# Minibinder variants against a VaFE repeat protein

The target was a VaFE repeat-containing surface-anchored protein from the Terrabacteria group.

Target sequence: KVAEHKDIEDDGQTVLITERIIKIHTTATDKDGNKEIEAGKDVTIIDTVTLEGLEVGTQYKLVGWQMLKEENAELLINGKRVESDYTFTADSETMKAEVAFTFDATSLDGKQLVTFEELYDLSNPDEPV

Starting minibinder: QALARRRGRVILLMGFAGNMDDEEFEAFLAEFAAADDSEGDRRFIAFARRRYERAKARRERRQ

Computed backbone of the complex, before any changes:
């Protein structure tokens, strides 16, 4: 939590606590912006993430993974979750990131994938923002 | 149906972030409403709604 000065007077100990609200918007496509891709051995999904409300100078970690919509399950390839993360220090309150996931999709014909993203403030990493 | 013409494809829908606002979450759900109302879709929507509500509760605790 971030505490800020409050102008509401009493005995001078009143503090207005203003919470930083971070917004995340995300869209998953192939490298050309298509929403459908061929099932193949070396498929790349790009999740374009827009972040607002970042604290300049704070280090963040964006964690993304793929979900199989029909199975409501994490996508695992060779027993490992298809995931990608990105650590950065914010240099503005808003930014755009492209997070890439490359994996063998030959077994996934007919499946639908939803990319999930969570952002962690690394100064307080117990829960996503 | 639309899904049958996609055989042999990985279909990308959209990204999901638990801390999207109410308008964005409604838009996410509306994309599913354009598809068949299947049991799998209902279960996925319920899962996504739970994560959205958890994120919303975290924001409310921090305010």
């Amino acid at each position: 939590k971030v505490a800020e000065h409050k102008d509401i007077e009493d005995d001078g100990q009143t503090v207005l606590i203003t919470e930083r609200i971070i917004k995340i918007h995300t869209t998953a496509t192939d490298k050309d912006g298509n929403k459908e891709i061929e099932a193949g051995k070396d498929v790349t999904i790009i999740d374009t993430v827009t972040l607002e409300g970042l604290e300049v100078g704070t280090q963040y970690k964006l964690v993304g993974w793929q979900m199989l919509k029909e199975e409501n399950a994490e996508l695992l390839i060779n027993g490992k979750r298809v995931e990608s993360d990105y650590t950065f220090t914010a240099d503005s309150e808003t930014m755009k990131a492209e997070v890439a996931f490359t994996f063998d999709a030959t077994s996934l014909d007919g499946k639908q994938l939803v990319t999930f993203e969570e952002l962690y403030d690394l100064s307080n990493p117990d829960e996503p923002v | 149906q639309a899904l049958a013409r996609r055989r042999g494809r990985v279909i990308l829908l959209m990204g999901f972030a638990g801390n999207m606002d109410d308008e964005e979450f409604e838009a996410f759900l509306a994309e599913f409403a354009a598809a068949d109302d299947s049991e799998g879709d209902r279960r996925f929507i319920a899962f996504a709604r739970r994560r959205y509500e958890r994120a919303k509760a975290r924001r409310e605790r921090r305010q």

All structures and effects described here were predicted by computation rather than measured.

## I11E/N19Y

Binder Ile11 paired its backbone with target Lys111 and touched Gln112, while binder Asn19 hydrogen-bonded to target Ile22. Predicted binding was greatly reduced, and the start remained the running best. No reliable pose emerged, so the responsible replacement was unclear.

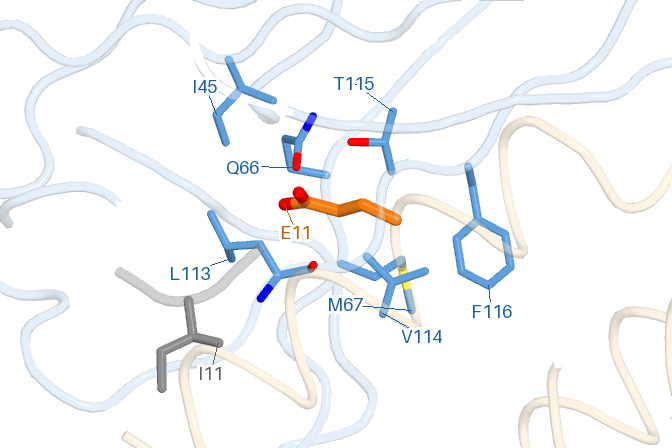
I11E overlaid on the earlier pose, with the old side chain gray, the new one orange and target residues, including Leu113 and Val114, blue. Dashes in these pictures mark polar contacts in a single prediction; the text counts only contacts that most of the models share.

## G15S/F32L

Binder loop residue Gly15 grazed target Thr26 and Ala28, and Phe32 in the binder's first helix rested against target Lys69. The variant far outperformed the start in silico and became the running best. Ser15 hydrogen-bonded to the target backbone from Thr26 to Ala28, Leu32 kept the Lys69 contact, and binder Phe28 reached target Val114. Better helix packing could explain the gain as readily as the new bonds, since neither replacement was tested alone.

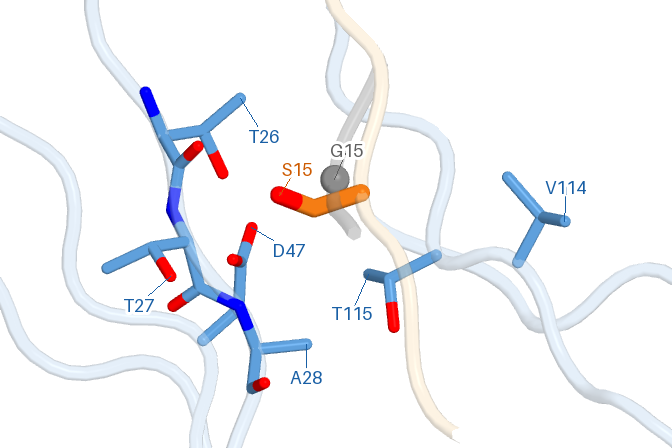
G15S beside target Thr26, Thr27 and Ala28.

## F44Y/R59K

In the binder's second helix, Phe44 nestled among target Met67, Lys69, Asn72, Val114 and Phe116, while Arg59 only brushed target Ile21 and Ile22. The pair was predicted to destabilize the complex severely and was dropped. The pose was uncertain, but this largely nonpolar patch may tolerate a hydroxyl poorly.

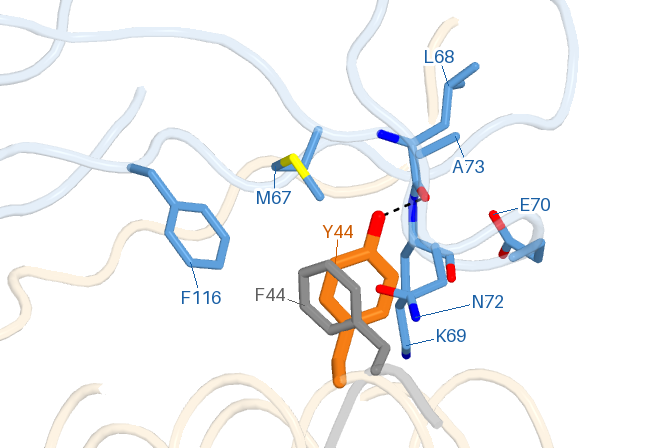
F44Y among target Met67, Lys69, Asn72 and Phe116.

## R9E/S15H

Binder strand residue Arg9 contacted target Ala39 and Asp109, and Ser15 sat against target Thr26 to Ala28. The variant badly underperformed the running best in silico and could not be placed with confidence. Glutamate may have repelled Asp109, or histidine may have crowded the target strand.

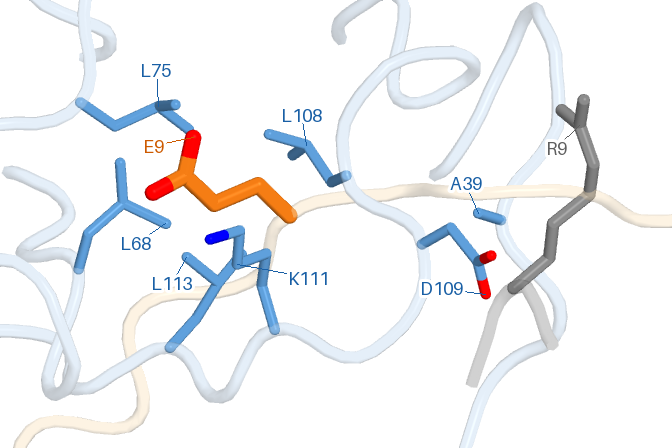
R9E overlaid on the earlier pose, near target Ala39 and Asp109.

## F44H/R51H

Binder Phe44 covered the patch around target Met67, while Arg51 lay against target Trp65 and Phe116 and formed a salt bridge with Glu118. Predicted binding was sharply reduced, and neither replacement was kept. With no dependable pose, the cause is conjecture: histidine is more polar than phenylalanine and lacks arginine's reach and reliable charge.

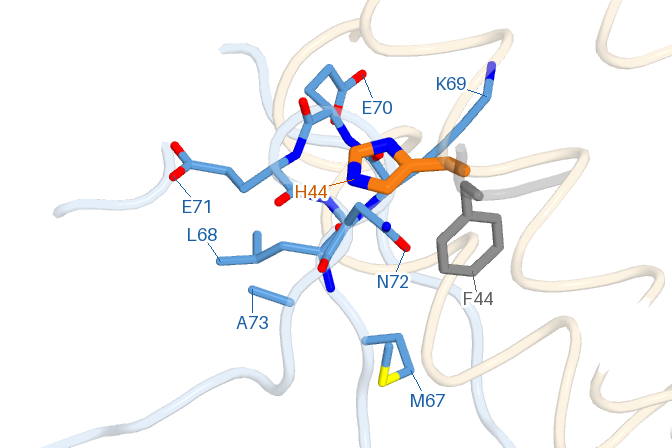
F44H overlaid on the earlier pose, near target Met67, Lys69 and Asn72.

## R9I/F44T

Binder Arg9 made backbone hydrogen bonds with target Ala39 and Asp109, and Phe44 spanned target Met67, Val114 and Phe116. In silico, the variant fell far below the running best. Ile9 made little contact. Thr44 hydrogen-bonded to the backbone of target Lys69 and Asn72 but missed the nonpolar side chains, probably a poor trade.

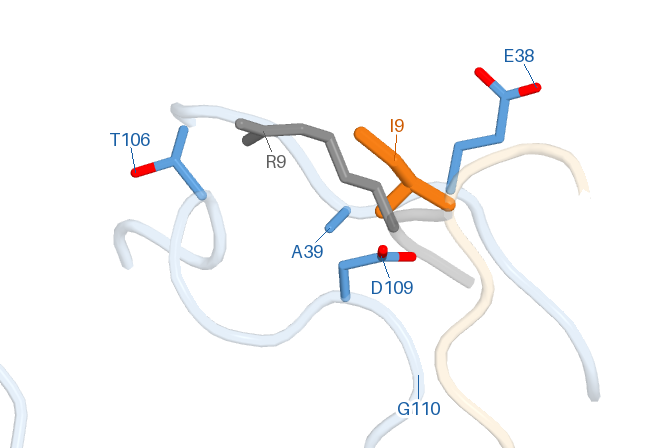
R9I near target Glu38, Ala39 and Asp109.

## L13F/R51L

Binder loop residue Leu13 occupied a pocket of target Ala28, Thr29, Lys35, Ile37 and Ile45, and Arg51 paired with target Glu118. Strong destabilization of the complex was predicted, so the running best stood. Phe13 lay outside the pocket, against target Lys69, Gln112 and Val114, perhaps because of its bulk. Leu51 still touched target Phe116 but lost Trp65 and the salt bridge.

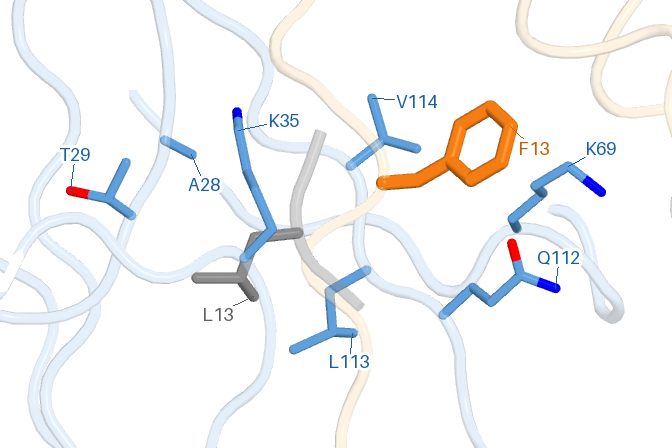
L13F with target Ala28, Lys35, Gln112 and Val114.

## I11Y/D41N

In the running best, binder Ile11 faced target Ala39, Leu108 and Leu113, and Asp41 formed a salt bridge with target Lys69. Predicted binding was much reduced, and the variant was set aside. The pose shifted, placing Tyr11 against target Glu36, Gly110 and Gln112, while Asn41 held Lys69 by a hydrogen bond. The larger side chain and the lost charge may both have contributed.

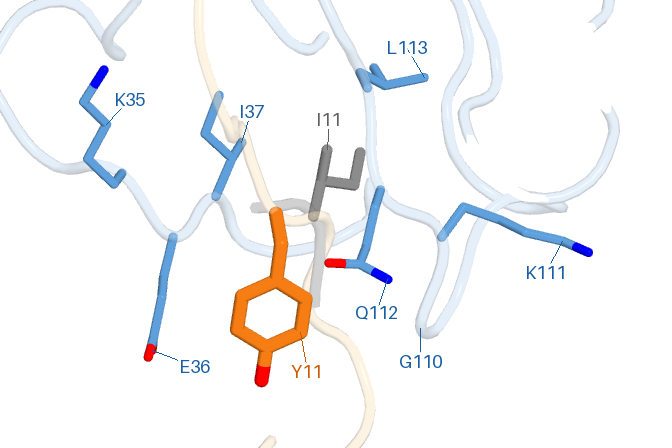
I11Y near target Glu36, Gly110 and Gln112.

## L13K/R58W

Binder Leu13 filled the target's Ile37 pocket, and Arg58, late in the second helix, contacted target Glu127, Pro128 and Val129. This variant heavily underperformed the running best in silico. Its pose was unreliable, though a charge would plausibly suit the pocket poorly, and tryptophan could not easily reproduce arginine's hydrogen bonds.

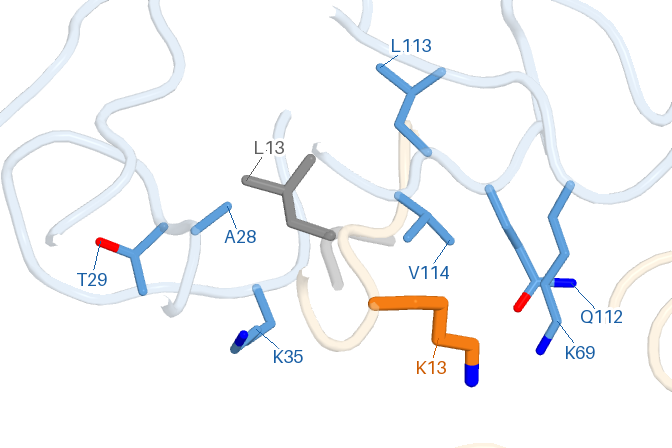
L13K with target Ala28, Thr29, Lys35 and Leu113.

## L13I/R58M

Binder Leu13 sat in the same pocket, and Arg58 hydrogen-bonded to the backbone of target Pro128 and Val129. The replacements were predicted to destabilize the complex greatly and were discarded. Ile13 retained leucine's contacts, whereas Met58 merely skimmed target Glu127. That points toward the loss of arginine, without ruling out a cost from isoleucine's shape.

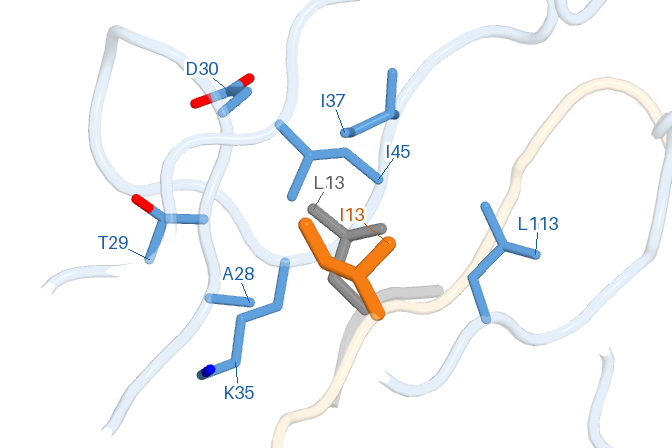
L13I among target Ala28, Ile37 and Ile45.

## L12I/G40Y

Binder Leu12 touched target Glu36 and Gln112, and Gly40 in the second helix lay loosely beside target Glu70. Predicted binding was reduced, leaving the running best in place. Ile12 stayed paired with the target backbone but lost Glu36, and Tyr40 leaned on Glu70. These contacts did not clearly explain the decline.

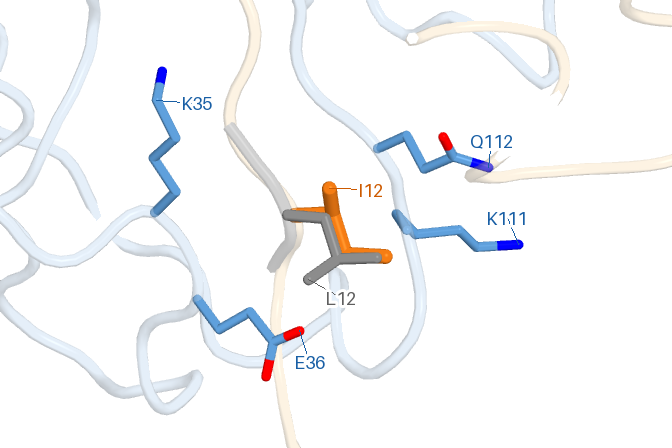
L12I beside target Glu36, Lys111 and Gln112.

## V10Q/M20Y

Binder strand residue Val10 rested on target Glu36, and loop residue Met20 scarcely reached target Ile24 and Thr26. The variant underperformed in silico and was not kept. Gln10 exchanged the Glu36 contact for backbone pairing with target Gly110, and Tyr20 stayed peripheral. Losing valine's strand-favoring branched side chain may have mattered.

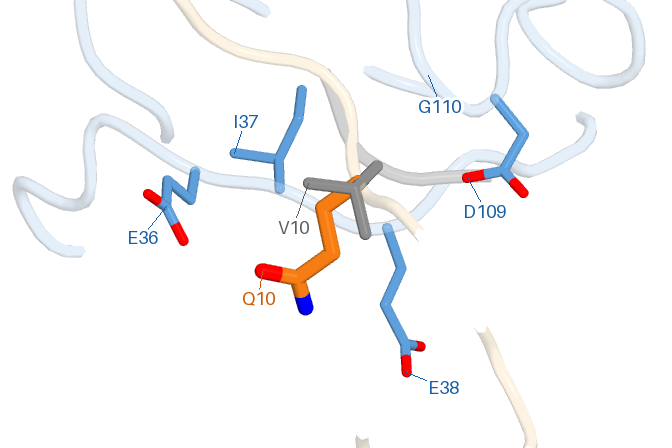
V10Q near target Glu36, Ile37 and Gly110.

## A17S/F47M

Binder loop residue Ala17 touched target Ile24, and Phe47 in the second helix met target Met67 and Phe116. Predicted binding was improved, making this the running best. Ser17 kept Ile24 and added a hydrogen bond to the backbone of target Glu117, while Met47 retained only Phe116. The added bond may have helped, but the replacements' effects could not be separated.

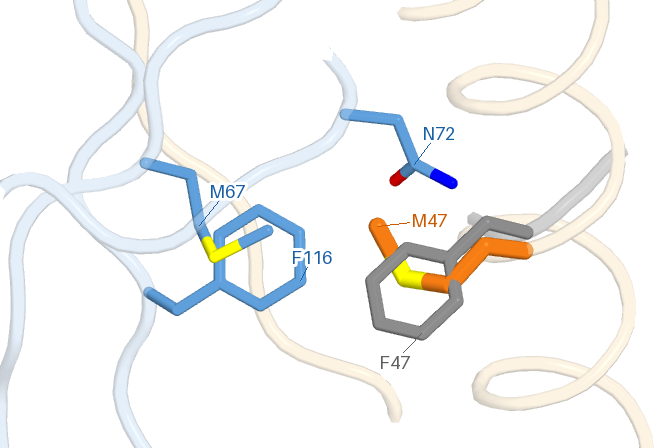
F47M beside target Met67, Asn72 and Phe116.

## L12S/R43L

Binder Leu12 touched target Glu36 and Gln112 and paired with Lys111 and Leu113, while binder Arg43 lay against target Asn72. Predicted binding was essentially unchanged, and the running best was retained. Ser12 preserved the backbone pairing and the Gln112 contact, and Leu43 still reached Asn72. In this pose, position 12 seemed to contribute mainly through its backbone.

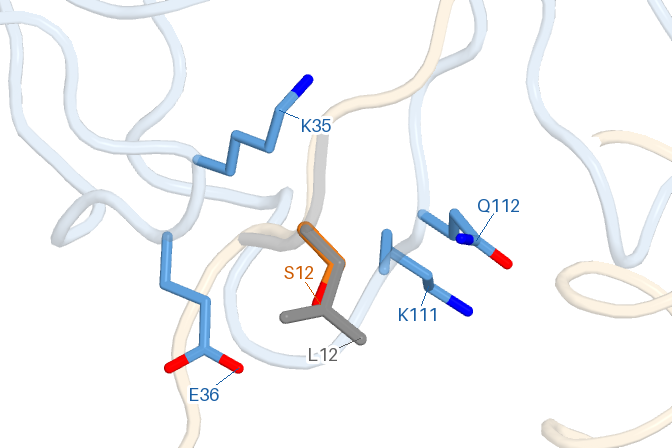
L12S near target Glu36, Lys111 and Gln112.

## S15G/D36G

Binder Ser15 hydrogen-bonded to target Thr26 and Thr27, and Asp36, between the binder's helices, hardly touched target Lys69. The pair was predicted to stabilize the complex and was carried forward. Gly15 gave up serine's bonds, suggesting they were dispensable. The Gly36 backbone bonded to Lys69, perhaps aided by glycine's flexibility. The binder strand also changed register, with Val10 taking over from Ile11 opposite target Ile37.

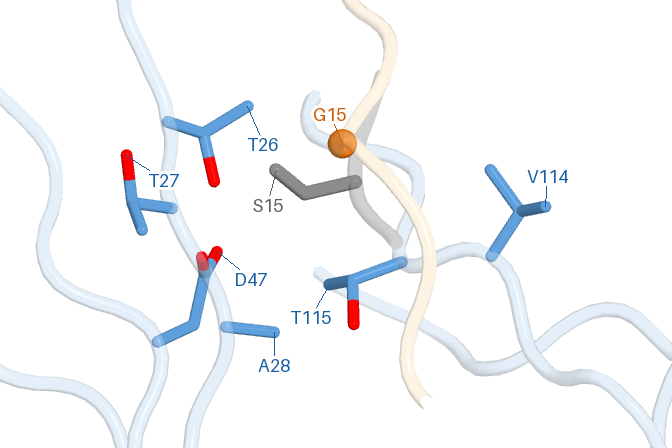
S15G beside target Thr26, Thr27 and Thr115.

## V10I/S38T

Binder Val10 now faced target Ile37, Ala39, Leu108 and Leu113, and loop residue Ser38 touched target Glu70. The variant roughly matched the running best in silico and was not adopted. Ile10 kept Ile37 and Leu108, and Thr38 kept Glu70, so these conservative replacements apparently preserved enough of the fit.

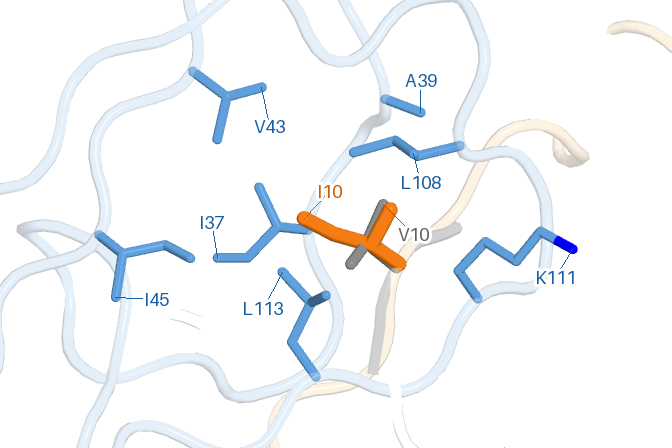
V10I among target Ile37, Ala39, Leu108 and Leu113.

## A17S/F32L/D36G/F47M

The best design overall carried these four replacements and far outperformed the start in silico, with a confidently modelled interface.

Final sequence: QALARRRGRVILLMGFSGNMDDEEFEAFLAELAAAGDSEGDRRFIAMARRRYERAKARRERRQ

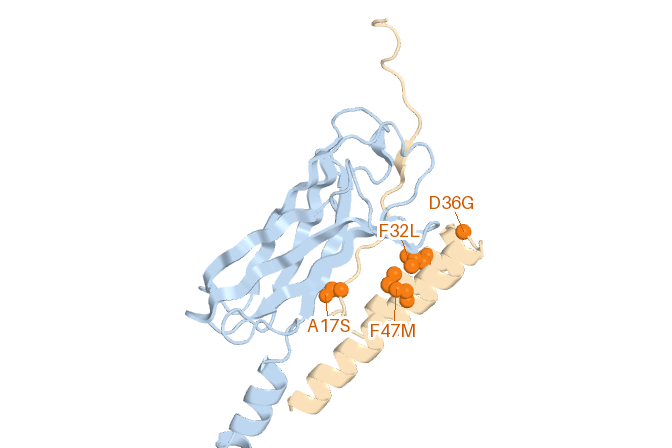
The final complex, with the target pale blue, the binder pale orange and side chains that differ from the start as orange spheres.

## What the predictions favor

The predictions favor a binder strand whose backbone pairs with the target near Ile37 and Leu113. In the final model, binder Val10 faced target Leu108, Leu12 filled the target's Ala28/Ile37/Ile45 pocket, and Leu13 lay on target Val114. The register varied between models, so medium-sized aliphatic residues across binder positions 10 to 13 are a safer guide than any single pocket assignment.

In the binder's second helix, the models favor Phe44 on the target's Met67/Val114/Phe116 patch, with Met47 beside it. Binder Asp41, Arg51 and Arg58 supply charges complementary to target Lys69, Glu118 and Glu127, respectively. Small residues suit binder loop positions 15, 17 and 36, and leucine suffices at 32.

Because replacements always came in pairs, individual preferences remain inferences. On that basis, the predictions argue against polar groups at binder position 44, aromatic or charged residues at 11 and 13, and removing Asp41 or the arginines at 9, 51 and 58.